Side-chain changes in a nanobody against a plasmid stabilization system protein

The target is a plasmid stabilization system protein from Bacillales.

Target sequence: MYDLKIDKQAAMYLKKADELTRKKLINALTELAEAPFSDPNVKRLKGYTDLFRKRVGDFRIIFEINQGNLIVLILKIGSPSDIYKK

Starting nanobody, numbered sequentially along the chain: QLQLVESGGGLVQPGGSLRLSCEASGFTDFSLGEGWYRQAPGKQRELVAFILIEGLTDYADSVKGRFTISRDNAKNTVYLQMNSLRPEDTAIYYCAKLELEPEGGTERMYEYWGKGTPVTVSS

In silico complex, binder last:
Amino acid sequence: MYDLKIDKQAAMYLKKADELTRKKLINALTELAEAPFSDPNVKRLKGYTDLFRKRVGDFRIIFEINQGNLIVLILKIGSPSDIYKK
Amino acid sequence: QLQLVESGGGLVQPGGSLRLSCEASGFTDFSLGEGWYRQAPGKQRELVAFILIEGLTDYADSVKGRFTISRDNAKNTVYLQMNSLRPEDTAIYYCAKLELEPEGGTERMYEYWGKGTPVTVSS
């Protein structure tokens, strides 16, 4: 039900992922677009009001939800060590 | 614009076979993969089979061993070979293509859909 938008860096991660990893990520992104608030693998990030993460095996998806416009914005995809690099 | 046209649906007896085709036309920036979904009356649309652009496939448990998805890149066409059909396979079958498309500073994940091709499995 939500429109899914992906930051360019996260989109590049998805494009470069191996086939099995990409399948897992596609499934996870589809689940977020359908029902982000009902997903048991989603948690709000401590210290933030509008940031969430979804766990997908060894990967994390960092995202925002805009309920007013029905948008899920994917900010970052990576391993736990990659997610916290800047 | 990407357009998807399904064909190959029809009426078939239980145990029979059908081959669905989905021909894509148009251009997009990055394809993630293609799939077949189905929707029976009064039920939600469900994934039947999906094939990534690289060739990896995935199937719903209810069709494993009976259905095969395949892709002919030269024809830009995806097929669903449906064998050992059962009355519970009766549905409208939709082709879908999952794409990434640039939109300003982001990319947008879209599913493009065909209009559907009906399949009826009945004696």

All structures and effects on binding described here are computed predictions, not measurements.

The first mutant, L100G, removes a CDR3 side chain that rests against target L14 and K15. Its predicted binding underperforms that of the starting design, which remains the incumbent. The mutant cannot be placed reliably on the target. Glycine probably both gives up nonpolar contact and loosens the loop.

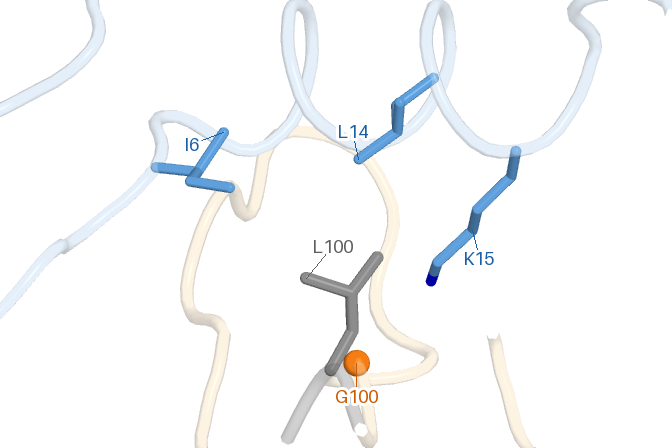
L100G is overlaid on the earlier pose near target I6, L14 and K15, with the old side chain gray, the new residue orange and target residues blue. Throughout, dashed lines are the polar contacts of just the one model drawn; the text follows the consensus of the predictions, so the two can differ.

L52G/I53P alters CDR2, where L52 lies against target E19 and K23 and I53 only grazes target R22. The predicted effect on binding is positive, and this mutant becomes the incumbent. G52 makes little contact, but P53 meets target E19, and binder E54 gains a backbone hydrogen bond to the same residue. Binder F30 and M109 pick up target R22 and I26, respectively, while L32 and L100 lose target L14 and L98 loses target I26. The glycine and proline may together reshape the loop to fit the target helix.

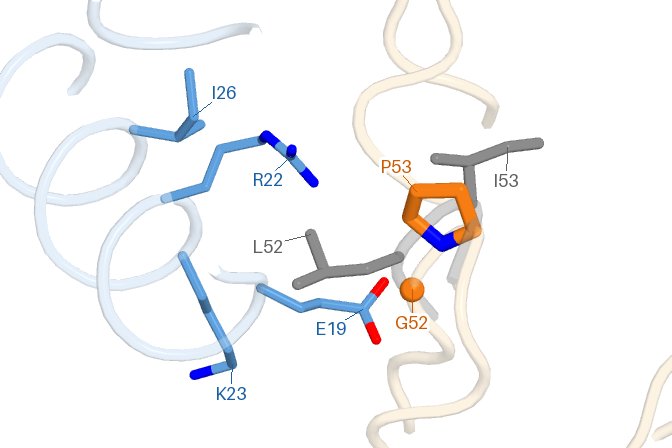
L52G/I53P is shown with target E19, R22, K23 and I26.

E54R/M109I replaces the CDR2 glutamate that hydrogen-bonds to target E19, despite their like charges, and a CDR3 methionine touching target L4 and I26. This mutant is expected to fall far short of the incumbent in binding. No dependable pose emerges, and the cost of reversing the charge cannot be separated from that of introducing a branched side chain.

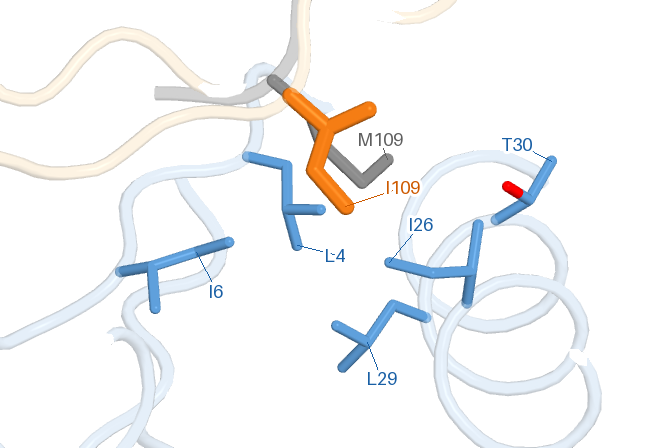
M109I is overlaid on the earlier pose among target L4, I6, I26, L29 and T30.

F50I removes a CDR2 aromatic ring that lies against target K23. The change brings a decline in predicted binding. I50 still touches K23, while target I26 gains contact with binder L98 and loses it with M109. A flat ring may support the lysine's long hydrocarbon stem better than isoleucine does.

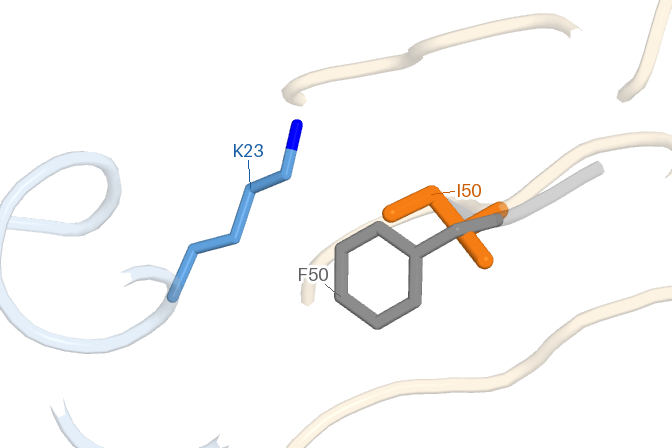
F50I is shown beside target K23.

G105E adds an acidic side chain at a CDR3 position that only brushes target K8. Computationally, the mutant binds far more favorably than the incumbent, and it is carried forward. E105 also makes only marginal contact with K8, although binder T106 now reaches target K5. These contacts hardly explain so large a gain. Longer-range attraction to the nearby target lysines, or a less flexible loop, may contribute.

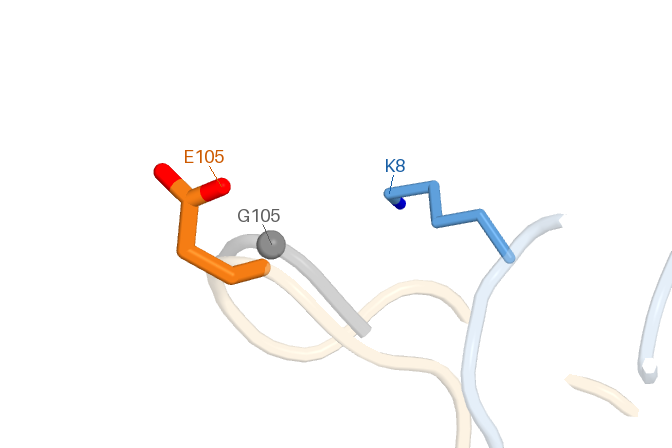
G105E is shown beside target K8.

L32W/E103V enlarges a CDR1 leucine touching target R22 and I26 and removes the CDR3 salt bridge to target K5. Next to the incumbent, the mutant is predicted to bind far worse. Its placement is uncertain. Tryptophan may crowd the target helix, valine cannot pair with the lysine, and either could account for the loss.

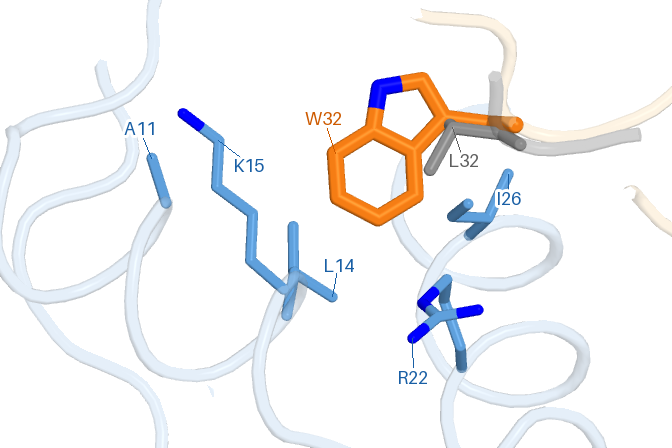
L32W is shown among target A11, L14, K15, R22 and I26.

E54K/M109F changes the glutamate next to target E19 and the methionine that now rests on target I26 and L29. The mutant's modelled binding underperforms the incumbent's by a wide margin, with no trustworthy pose. Lysine might seem a natural partner for E19, but any such benefit is apparently outweighed by losing the glutamate, adding a rigid ring at position 109, or both.

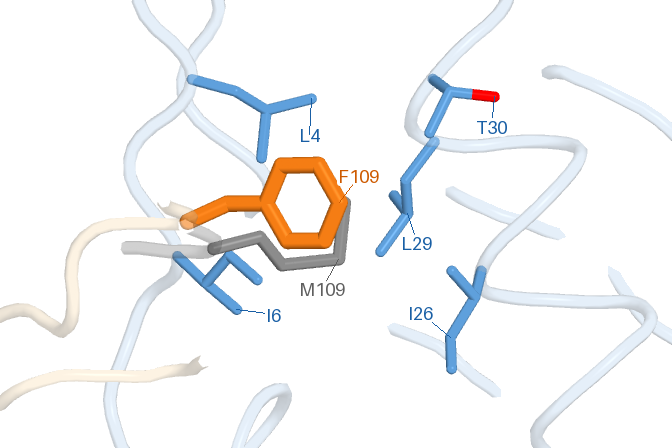
M109F is shown among target L4, I6, I26, L29 and T30.

E54A alone trims the glutamate that packs against target E19 and shares a backbone hydrogen bond with it. The computed effect on binding is strongly negative, and no bound arrangement is well defined. Removing the like charge therefore does not make up for losing this side chain. In the starting design E54 forms a salt bridge with target R22, so attraction to that arginine may be part of its value.

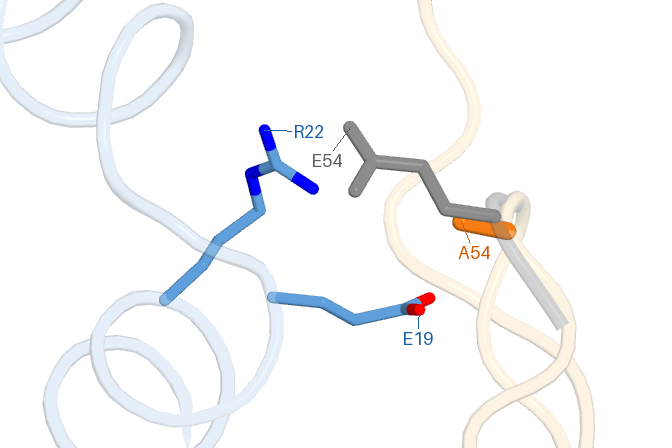
E54A is shown with target E19 and R22.

G52Y/L56D changes a glycine that scarcely reaches target E19 and a leucine that covers target E19 and L20, with a backbone hydrogen bond to E19. Given these changes, binding is expected to fall far below the incumbent's. Y52 contacts target K23 and I26, and D56 forms a salt bridge with K23. Binder P53 moves from target E19 to I26, and L32 and F50 lose target R22 and K23, respectively, while CDR3 gains contacts with target I6 and K8. The new interactions apparently cannot replace the hold of CDR2 around target E19 and L20.

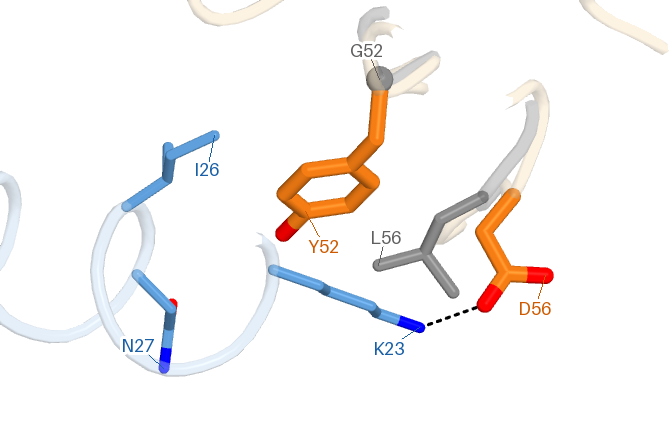
G52Y/L56D is shown near target K23, I26 and N27, with the old binder overlaid on the new pose.

L32V shortens the CDR1 leucine lying against target R22 and I26. The result is a decline in modelled binding. V32 keeps I26 but loses R22, and elsewhere binder L100 regains target L14 while T106 loses target K5. Leucine's extra reach probably lets it span both helix residues.

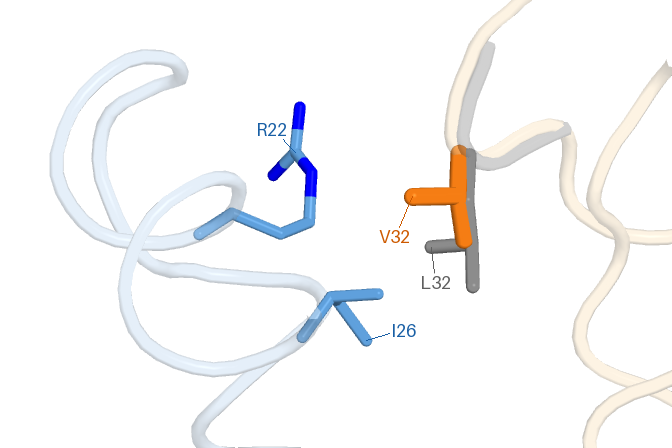
L32V is shown with target R22 and I26.

F30M/P53V replaces a CDR1 ring resting on target K15 and R22 and the proline touching target E19. In the computation, the mutant binds much less favorably than the incumbent. It has no reliable pose, so the loss of aromatic packing and the release of proline's backbone constraint are only candidate causes.

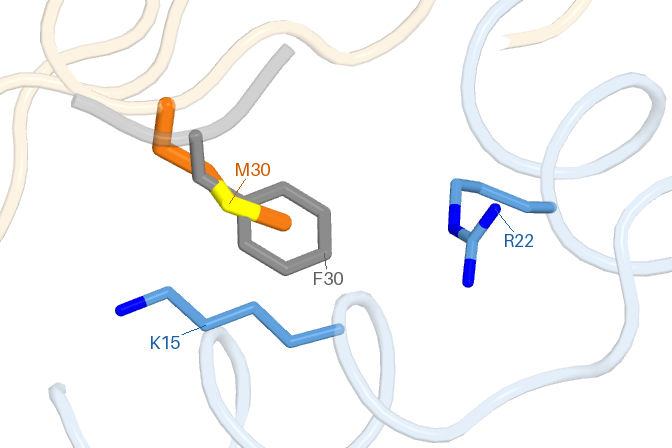
F30M is shown with target K15 and R22.

E54N/G55K neutralizes the glutamate bonded to target E19 and puts lysine in place of a glycine that skims the same residue. Beside the incumbent, this mutant is expected to bind far worse. Its contacts cannot be assigned with confidence. The result fits the other replacements of E54, although losing a glycine may also strain the CDR2 turn.

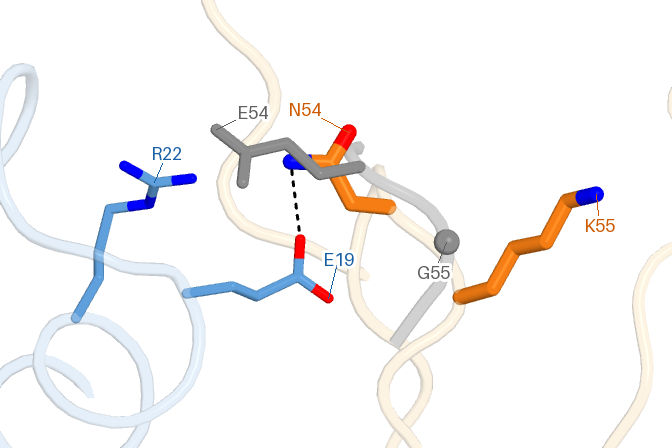
E54N/G55K is shown with target E19 and R22.

E99V/E111R replaces two CDR3 glutamates, neither of which touches the target consistently. The mutant's predicted binding outperforms the incumbent's, and both changes are kept. V99 still has no stable contact, and R111 just grazes target T30. Binder L32 gains target L14, and L56 and D58 gain target K23, while F30, P53 and T106 lose packing against target R22, E19 and K5, respectively. The benefit seems indirect, perhaps arising from loop shape, and cannot be assigned to either change alone.

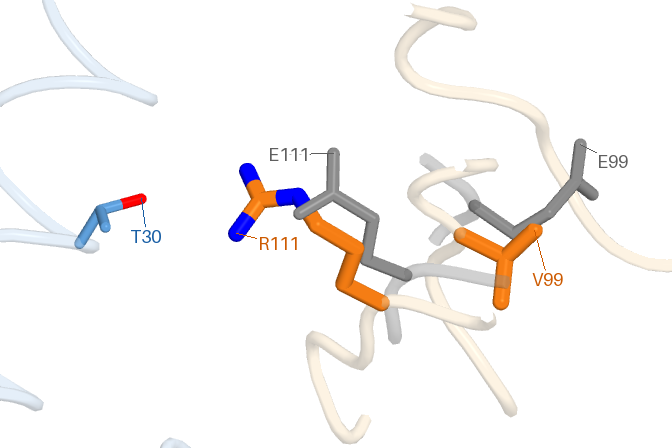
E99V/E111R is shown with target T30.

G55E/E107L alters a glycine that now has a backbone hydrogen bond to target E19 and a glutamate that forms salt bridges with target K8 and K15. The modelled effect on binding is strongly negative. E55 retains the hydrogen bond, and L107 keeps the glutamate's backbone pairing with target I6 and its packing against target K8 and A11. The salt bridges vanish, however, and binder L32 and F50 lose target L14 and K23, respectively. Lost charge pairing is a plausible cause, though G55E may share the blame.

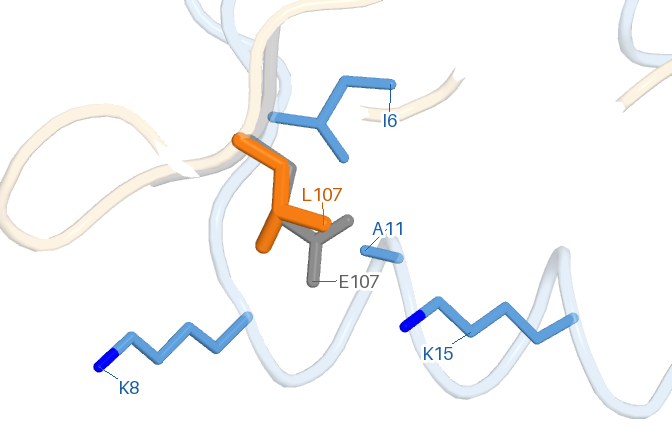
E107L is shown among target I6, K8, A11 and K15.

P53A/T106V changes a proline now only lightly touching target E19 and R22 and a threonine lying against target I6. The mutant is expected to roughly equal the incumbent in binding and is not carried forward. A53 makes a backbone hydrogen bond to E19, V106 contacts target K5 as well as I6, and binder F50 loses target K23. Valine's resemblance to threonine in shape may explain the tolerance, although opposing effects could also cancel.

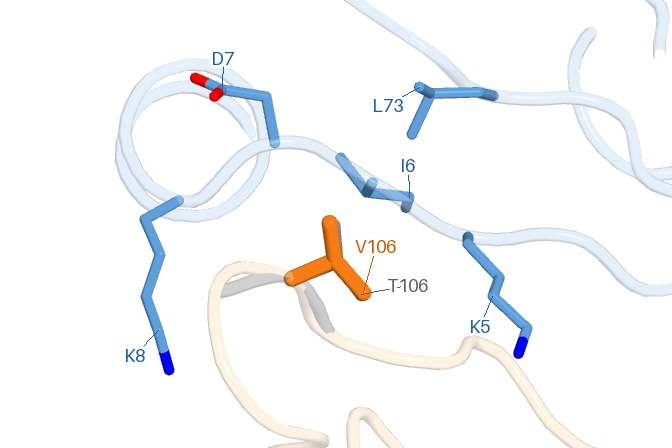
T106V is shown with target K5, I6, D7, K8 and L73.

L32Y/L100W puts aromatic rings in place of L32, which touches target L14, R22 and I26, and L100, which touches target K15. Introducing them gives a steep decline in predicted binding. No credible pose is found. As with the earlier tryptophan at position 32, the rings may be too bulky for the space against the target helices.

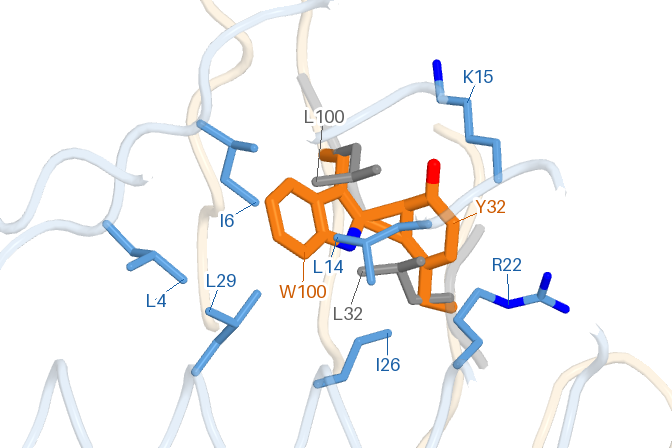
L32Y/L100W is shown with target L4, I6, L14, K15, R22, I26 and L29.

The best design overall carries L52G/I53P/E99V/G105E/E111R. Its interface is modelled with confidence, and it is predicted to bind far better than the starting nanobody.

Final sequence: QLQLVESGGGLVQPGGSLRLSCEASGFTDFSLGEGWYRQAPGKQRELVAFIGPEGLTDYADSVKGRFTISRDNAKNTVYLQMNSLRPEDTAIYYCAKLVLEPEGETERMYRYWGKGTPVTVSS

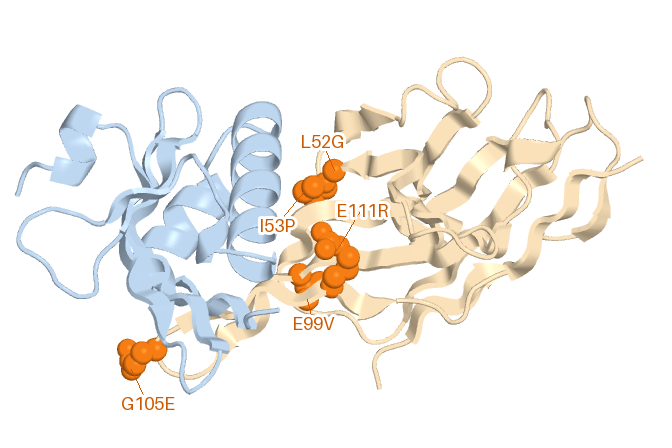
The final complex is shown with the target pale blue, the binder pale orange and the side chains that differ from the start as orange spheres.

The predictions favor a binder that meets this target's basic residues with acidic side chains: binder E103 with target K5, E107 with K8 and K15, D58 with K23, and E54 with R22. E54 is preferred despite its closeness to target E19, and glutamate is strongly preferred to glycine at binder position 105, near target K8. Backbone hydrogen bonds hold binder E107 and M109 along the target strand at I6 and L4, and tie binder residues 54 to 56 to target E19. That CDR2 loop does well with G52 and P53 together, as CDR3 does with V99 and R111.

For packing, the favored design has leucine at binder positions 32, 56, 98 and 100, phenylalanine at 30 and 50, and methionine at 109. These cover target L4, L14, L20, I26 and L29 and the stems of neighboring charged residues. The predictions argue against replacing binder E54, shortening L32 or L100, or exchanging F50 for isoleucine. On the less certain evidence of paired changes, they also disfavor large rings at binder positions 32, 52 and 100, aspartate at 56, isoleucine or phenylalanine at 109, and nonpolar replacements for E103 and E107.